# Shaping a nanobody against a DUF222 protein

A histidine in a loop, with an arginine and a patch of hydrophobic helix nearby, marks this site on a DUF222 domain-containing protein from Mycobacterium intracellulare. All structures and outcomes here are model predictions, so experiments might disagree.

Target sequence: MYRWRAAPGRHPRGTWHVLALHQKESNNNMSDGLGWVNVPAHWWDLMAPPPAFNVIVVAAELASEGNSDMAASIVVDARQDPRWLGIAGVRTLAGLLAGHGAHERFNQLRADLIDRAAHQHGDDIDDRVTASLEAVSMAECYERQQMGRLAELTSGSPFGPRETATVAAQLVGGIVAIAAGDDTRPIFSALRDRFGITR

Starting nanobody: EVQLLESGGGLVQPGGSLRLSCAASGRTVKYDDMAWFRQAPGKERELVSEILFFGSIIYADSVKGRFTISRDNSKNTLYLQMNSLKPEDTAVYYCNAVPYRNGKSYSYWGQGTLVTVSS

Modelled complex:
């Protein structure tokens, strides 16, 4: 039951064009040292820096209010290490959907993303949909503690952690928007508490 | 700490309806993930439905379209509306609340309420 607004490159309201352009410049390329392949494996056992989580939550809140372009800009312009932003994004999405029915929720989210893409782009899968599906798979692996599989996903990704963080934040925001009534602020306050993010 | 008290169970004929309630006390459960589980004699406890703190709901396949989970935060209460009941729905139904604090989750259970569906 998840819905998402189109990206700018394909629709006036979305962030896809900004994301796609950034993806071409910030891929999983080892040349800048900030790609997924440059994430030490043990970082997944560490608490991410609170500022990285805060970037994700702020971006997700903006996305929940229909401001997906601004959500993407917050992540793109963030001063925090992109690798920690990617981890924080994956963990936030994983934590949002954690629960007894997490597996079913991840399956439904993938199905909804594929269905939405088919209605917007025919049957084509574009970079934003691919990055989103990958982020969902990473989040599910993290939630289930399938760390070997998570390492395969991150090392094989055509996207960098900043792109992953962007789509993860947008997914979190979209998921919350569907569930929330008029005011998402209390939900995002609770989300910060859930992850131990300082206020 | 939260205490959960289920009510609304009983004996009902096939095709009938019941509404279960789970009253929470001790603190607000507004931002907990909450769920209904059931356990039939000789079987493992199974998830019936779950509602996350932000409103995401899932149902077990066996109850989809017949059961509805909801919460009323003003009454600090979780509900399960059970329609079109079948003998296979006979079980003790348990309320579950899962708060998260600083990245850690905790799980609290009620004592259960018995639902018997028989002619």
């Amino acid at each position: 039951m998840y819905r998402w607004r189109a990206a700018p490159g394909r629709h006036p309201r979305g962030t896809w064009h900004v994301l796609a352009l950034h993806q071409k410049e910030s891929n999983n390329n080892m040349s800048d040292g900030l790609g997924w392949v440059n994430v030490p494996a043990h970082w997944w056992d560490l608490m991410a820096p609170p500022p990285a989580f805060n970037v994700i939550v702020v971006a997700a809140e903006l996305a929940s209010e229909g401001n997906s372009d601004m959500a993407a800009s917050i992540v793109v312009d963030a001063r925090q290490d992109p690798r920690w932003l990617g981890i924080a994004g994956v963990r936030t999405l994983a934590g949002l959907l954690a629960g007894h029915g997490a597996h079913e929720r991840f399956n439904q989210l993938r199905a909804d993303l594929i269905d939405r893409a088919a209605h917007q782009h025919g049957d084509d899968i574009d970079d934003r949909v691919t990055a989103s599906l990958e982020a969902v798979s990473m989040a599910e692996c993290y939630e289930r503690q399938q760390m070997g599989r998570l390492a395969e996903l991150t090392s094989g990704s055509p996207f960098g952690p900043r792109e992953t963080a962007t789509v993860a934040a947008q997914l979190v925001g979209g998921i919350v928007a569907i569930a929330a009534g008029d005011d998402t602020r209390p939900i995002f306050s609770a989300l910060r508490d859930r992850f131990g993010i300082t206020r | 700490e939260v205490q959960l008290l289920e009510s609304g169970g009983g004996l009902v004929q096939p095709g009938g309806s019941l509404r279960l309630s789970c009253a929470a006390s001790g603190r607000t459960v507004k931002y907990d993930d909450m769920a209904w589980f059931r356990q039939a004699p000789g079987k493992e406890r199974e998830l019936v439905s779950e509602i996350l703190f932000f409103g995401s709901i899932i149902y077990a396949d066996s109850v989809k379209g017949r059961f509805t989970i909801s919460r009323d935060n003003s009454k600090n209460t979780l509900y399960l509306q059970m329609n079109s009941l079948k003998p296979e729905d006979t079980a003790v139904y348990y309320c579950n609340a899962v708060p998260y604090r600083n990245g850690k989750s905790y799980s609290y259970w009620g004592q259960g309420t018995l639902v018997t569906v028989s002619s």

Numbering runs sequentially along each chain, without an antibody scheme, and every substitution is in the binder. Initially, binder CDR2 covers the hydrophobic patch and target R105, framework F37 and L47 lie against target H100, and CDR1 and CDR3 meet target R194.

## E50->T + S56->Y + Y100->K

In CDR2, E50 salt-bridges target R105 and hydrogen-bonds to the backbone of target H100 and G101, while S56 hydrogen-bonds to that arginine. CDR3's Y100 rests against target R194. What would you expect these substitutions to do to predicted binding?

Result: Probably weaken it greatly. No reliable pose emerges. Threonine cannot replace the salt bridge, and lysine may repel the target's R194.

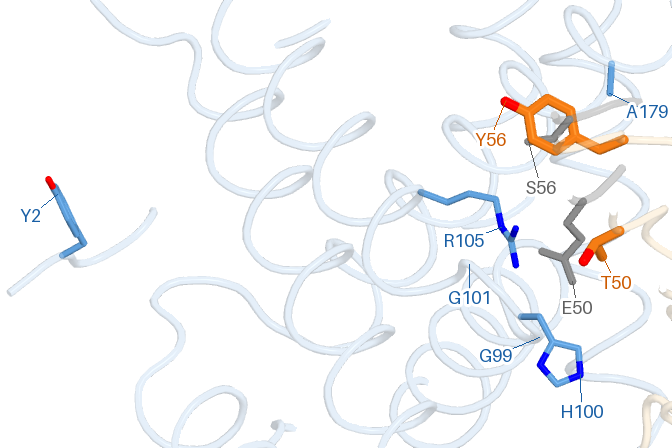
S56->Y and E50->T near target H100, G101 and R105, with old side chains gray, new ones orange and target residues blue. These views use one predicted model apiece and draw its polar contacts as dashes; the discussion ignores those that don't recur across predictions.

## V29->I + L52->N + I57->P

CDR1's V29 has no steady contact. In CDR2, L52 leans on target R105 and I57 grazes it. Any predicted binding benefit?

Result: None, the combination is a large predicted liability. The binder cannot be placed confidently. Asparagine sacrifices hydrophobic surface, and proline may distort CDR2.

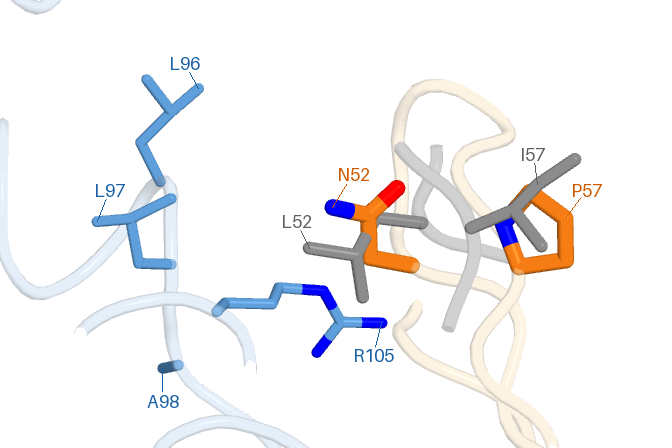
L52->N and I57->P near target L96, L97, A98 and R105.

## F53->W + I58->D

CDR2's F53 nestles among target L96, I187, A190, L191 and R194, while I58 lies against target G101, E104 and R105. Is this variant predicted to be a poorer binder than the best design so far?

Result: Yes, a far poorer one in the model, with no dependable pose. Tryptophan may overfill the pocket, and aspartate may repel target E104.

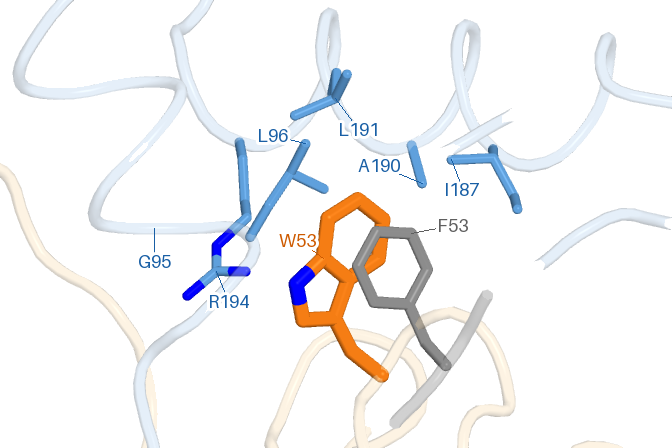
F53->W among target L96, I187, A190, L191 and R194.

## L52->N + V98->L + K104->L

Binder L52 touches target R105. In CDR3, V98 brushes target H100 and K104 has no regular partner. Is this candidate expected to bind worse?

Result: Yes, much worse by prediction, and its placement is uncertain. Both candidates carrying L52->N lose the pose, which casts suspicion on the asparagine without isolating it.

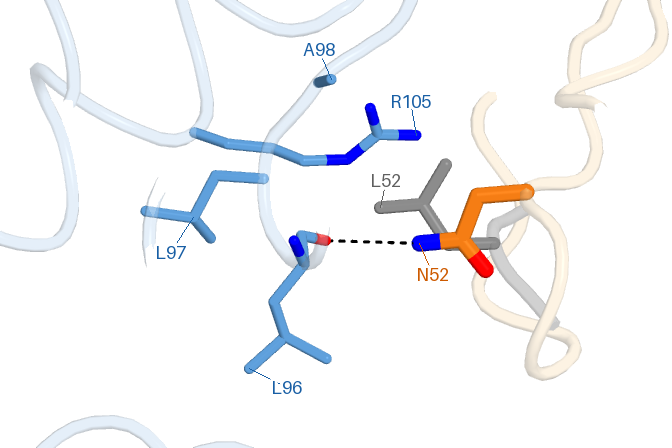
L52->N beside target L96, L97, A98 and R105.

## Y31->F + G55->E + N102->S

CDR1's Y31 sits on target P186 and A190. CDR2's G55 skims target A179, and CDR3's N102 skims target D193 through G196. What should happen to predicted binding strength, if anything?

Result: It probably falls sharply. No convincing complex forms, and the modest contacts being altered do not explain why.

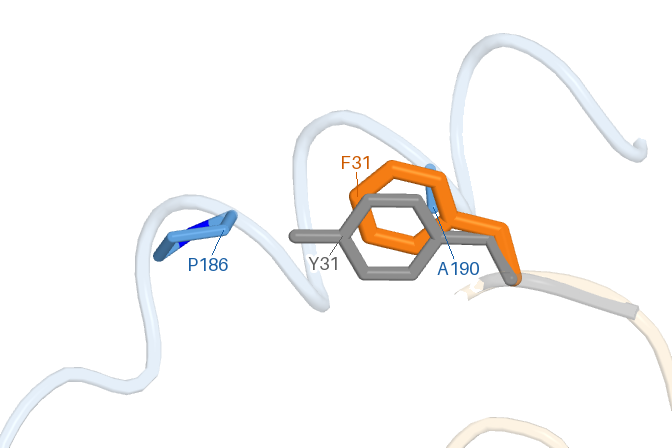
Y31->F, overlaid on the earlier pose, near target P186 and A190.

## Y31->L + F53->Y + S56->T

Binder Y31 covers target P186 and A190, F53 fills the hydrophobic pocket, and S56 hydrogen-bonds to target R105. Does the model see any binding benefit?

Result: No, it predicts a heavy cost and finds no trustworthy pose. Tyrosine's hydroxyl may be unwelcome in the pocket, though the other substitutions could also contribute.

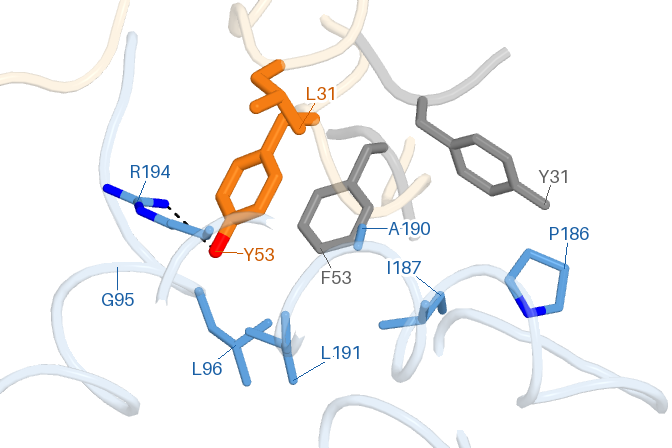
F53->Y and Y31->L near target L96, P186, I187, A190 and L191.

## Y31->D + F53->T + R101->M

Binder Y31 and F53 both contact target A190, while CDR3's R101 just reaches target D193. Is this a poorer predicted binder than the best design so far?

Result: Yes, it is predicted to be far poorer. The pose is unresolved, plausibly because two rings give way to small polar groups facing hydrophobic surface.

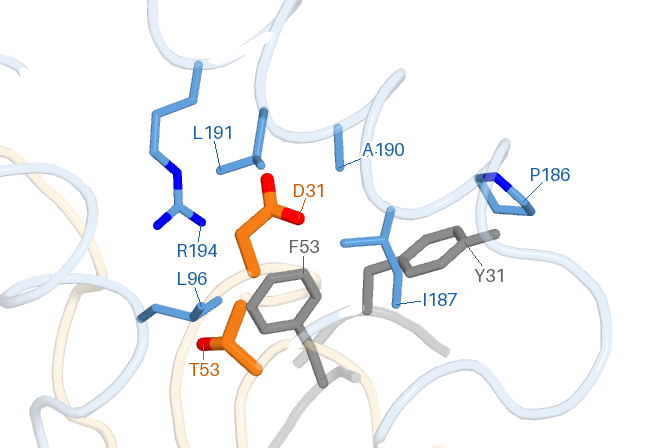
F53->T and Y31->D near target L96, P186, I187 and A190.

## K30->E + N96->H + V98->A

CDR1's K30 has no steady contact. In CDR3, N96 hydrogen-bonds to target H100, which V98 lightly touches. Will the variant bind worse in the model?

Result: No, it is predicted to bind better and becomes the best design so far. Binder H96 keeps the hydrogen bond and adds ring contact with target H100, while binder Y31 gains target I187. E30 and A98 make no lasting contacts. The histidine is the likeliest contributor, but all three substitutions carry forward together.

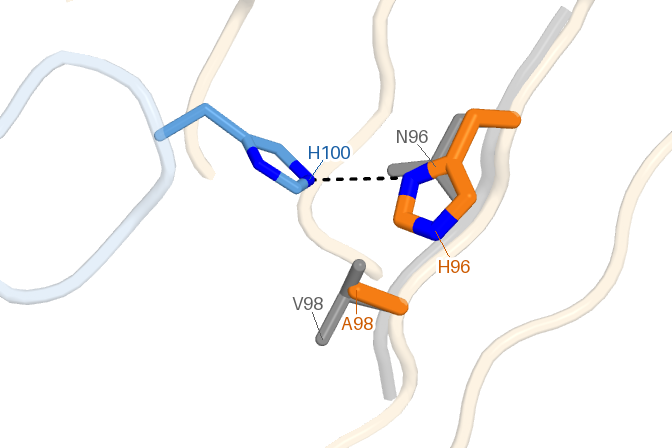
N96->H and V98->A beside target H100.

## G55->L + Y59->W + G103->Y

In CDR2, G55 grazes target A179 and Y59 grazes target E104. CDR3's G103 makes a backbone-to-backbone hydrogen bond with target R194. How would you expect predicted binding to respond?

Result: It probably weakens greatly. No pose is credible, perhaps because added bulk at all three positions crowds the interface.

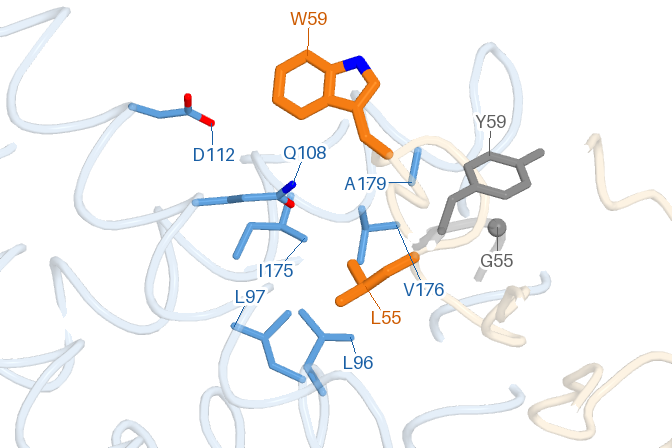
G55->L and Y59->W, overlaid on the earlier pose, near target L96, Q108, I175 and A179.

## Y31->W + F53->V

Binder Y31 rests on target I187 and A190, next to F53 in its pocket. Is any binding benefit predicted?

Result: None, the pair is a severe predicted liability. Docking becomes uncertain. Valine is hydrophobic but may be too short to fill the space the phenyl ring occupies.

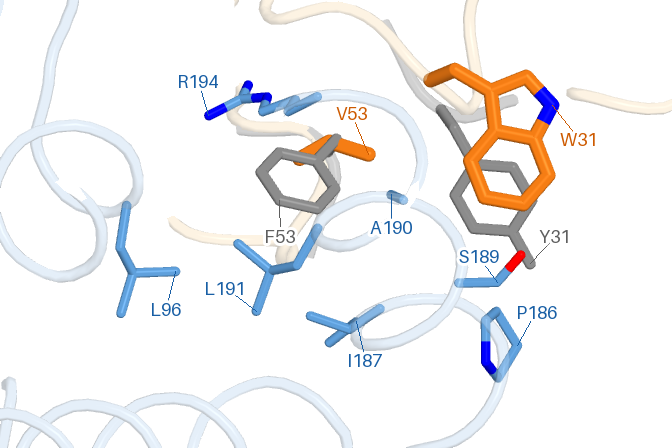
Y31->W and F53->V near target L96, P186, I187, A190 and L191.

## F53->E + I58->R + G103->D

Binder F53 occupies the pocket, I58 contacts target E104 and R105, and G103 bonds to the backbone of target R194. Does the model make this a poorer binder?

Result: Yes, a much poorer predicted binder, lacking a settled pose. Burying glutamate among the target's leucines is probably costly.

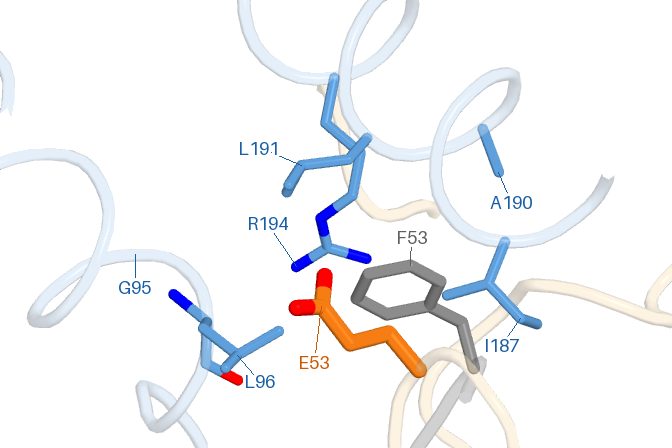
F53->E, overlaid on the earlier pose, among target L96, I187, L191 and R194.

## S56->W + S107->D

Binder S56 hydrogen-bonds to target R105 through both backbone and side chain. CDR3's S107 has no stable partner. Is this candidate expected to bind worse?

Result: No, it is predicted to bind better, and both substitutions enter the best design so far. Binder W56 gives up those bonds but spreads across target W4, L97, R105, Q108 and I175, and hydrogen-bonds to Q108. Binder D107 only brushes target H100. The extra buried surface may account for the gain.

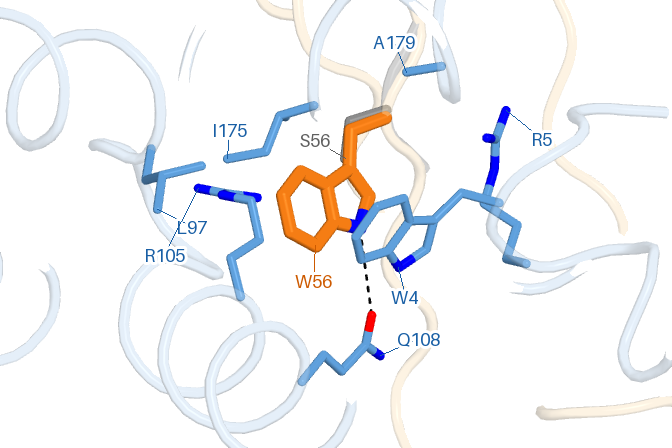
S56->W among target W4, L97, R105, Q108 and I175.

## G55->F + W56->D + I57->N

In CDR2, G55 skims target A179, W56 covers the patch around target L97 and I175, and I57 has no steady contact. What would you expect of predicted binding?

Result: Probably a steep drop. The model cannot seat the binder reliably. Aspartate puts charge by a largely hydrophobic patch, and phenylalanine may strain the glycine turn.

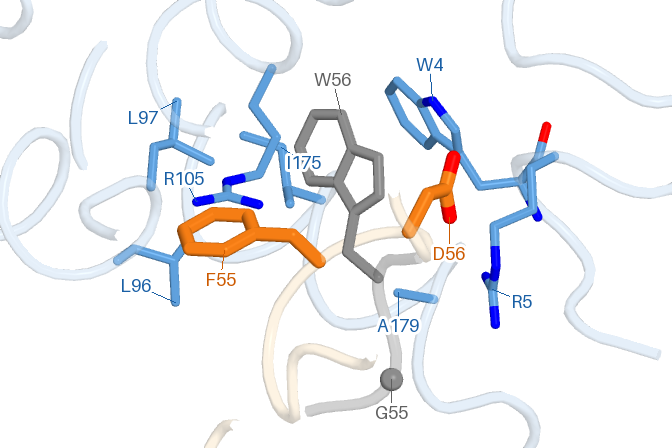
W56->D and G55->F, overlaid on the earlier pose, near target W4, L97, R105 and A179.

## Y31->H + L52->F + W56->S

Binder Y31 contacts target P186, I187 and A190. L52 and W56 both touch target R105, with W56 extending to target W4 and Q108. Any predicted gain in binding?

Result: None, a large loss is predicted, with no secure pose. Serine 56 supports a pose in earlier designs, so the polar histidine or bulky phenylalanine is more suspect.

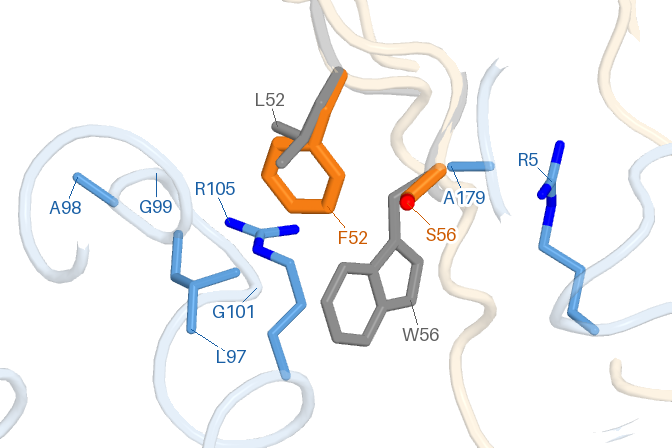
W56->S and L52->F, overlaid on the earlier pose, near target L97, A98 and R105.

## D33->V + Y59->S + G103->R

CDR1's D33 salt-bridges target R194, which binder G103 now only grazes. Binder Y59 has no steady contact. Is this a poorer predicted binder than the best design so far?

Result: Yes, poorer in the model. Binder R103 lies against target Y142 and salt-bridges target E143, while V33 merely brushes target A98 and G99, and S59 stays free. Binder E50, W56 and Y100 gain hydrogen bonds, but F53 loses target L96 and R194, and Y31 loses target I187. The new contacts apparently cannot repay the lost salt bridge and looser packing.

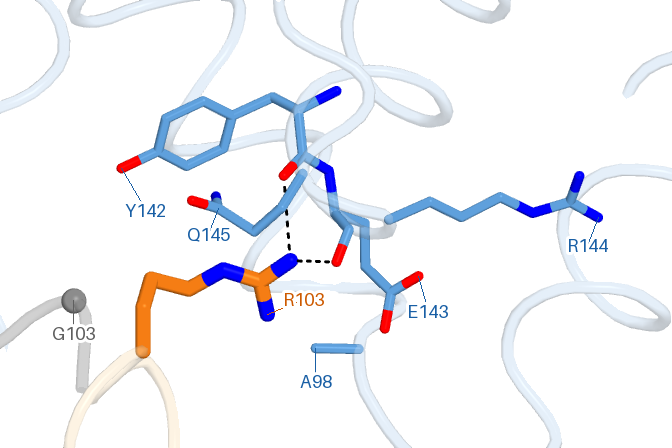
G103->R near target Y142 and E143, with the old binder overlaid on the new pose.

## G55->E + I57->T + Y100->N

Binder G55 skims target A179, I57 makes no regular contact, and Y100 rests against target R194. Is the variant expected to bind worse?

Result: Yes, predicted binding is worse. Binder E55, T57 and N100 keep the same pattern of contacts, so the cause is unclear. Asparagine may cover the arginine less well than an aromatic ring does.

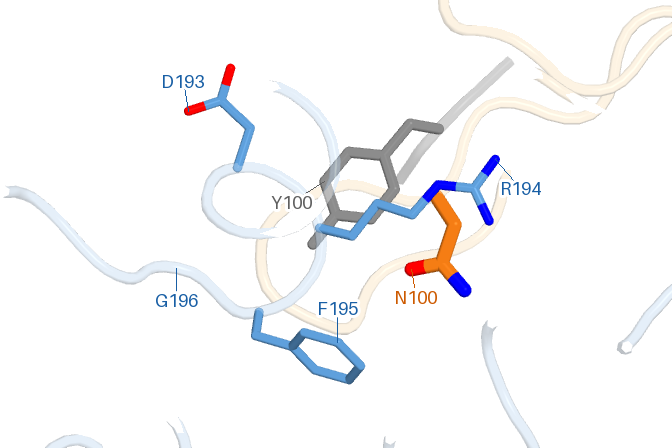
Y100->N near target D193, R194, F195 and G196.

## Y31->W + W56->S + P99->D

Binder Y31 sits on target P186, I187 and A190, and W56 spans target W4, L97, R105, Q108 and I175. CDR3's P99 has no steady contact. What would you expect these substitutions to do to predicted binding?

Result: Probably strengthen it, and all three are kept. Binder W31 covers the same residues as tyrosine, perhaps more fully. S56 recovers its hydrogen bonds to target R105, and D99 makes no lasting contact. No single substitution can be credited, but tolerance of W31 here points to F53->V as the trouble in their earlier pairing.

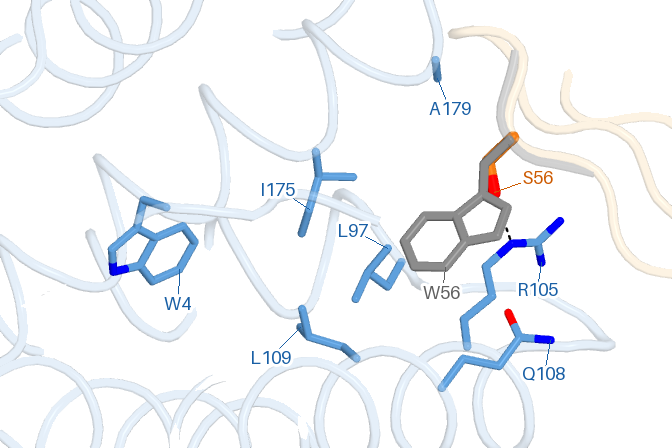
W56->S near target W4, L97, R105, Q108 and I175.

## What this target wants

The best design overall carries K30->E + Y31->W + N96->H + V98->A + P99->D + S107->D. It is predicted to bind far better than the start, through a confidently modelled interface.

Final nanobody: EVQLLESGGGLVQPGGSLRLSCAASGRTVEWDDMAWFRQAPGKERELVSEILFFGSIIYADSVKGRFTISRDNSKNTLYLQMNSLKPEDTAVYYCHAADYRNGKSYDYWGQGTLVTVSS

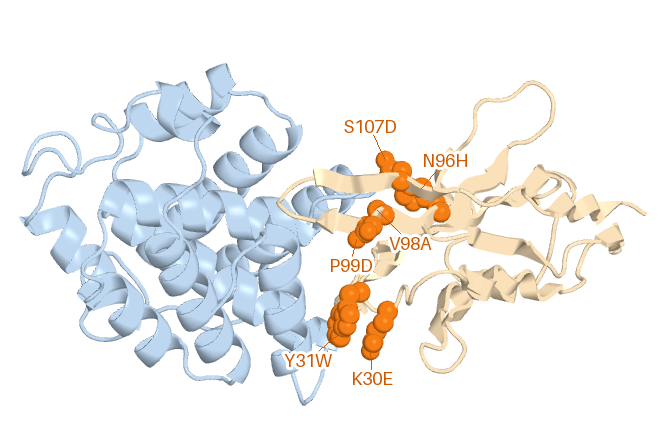
The final complex, with the target pale blue, the binder pale orange and side chains differing from the start as orange spheres.

The predictions favor an aromatic core: binder F53 and F54 against the hydrophobic surface around target L96, with W31 over target P186, I187 and A190. They keep binder acids facing the target's arginines, E50 at R105 and D33 at R194. Binder L52 and I58 supply aliphatic contact beside target R105, while Y100 and the backbone of N102 and G103 hold target R194. Binder F37, L47 and H96 surround target H100. Binder position 56 accommodates either a hydrogen-bonding serine or a broad tryptophan.

The predictions argue against replacing binder F53, L52, G55 or G103, or removing either salt bridge. Every candidate that does so fares worse, although each carries other substitutions too, so these cautions remain inferences.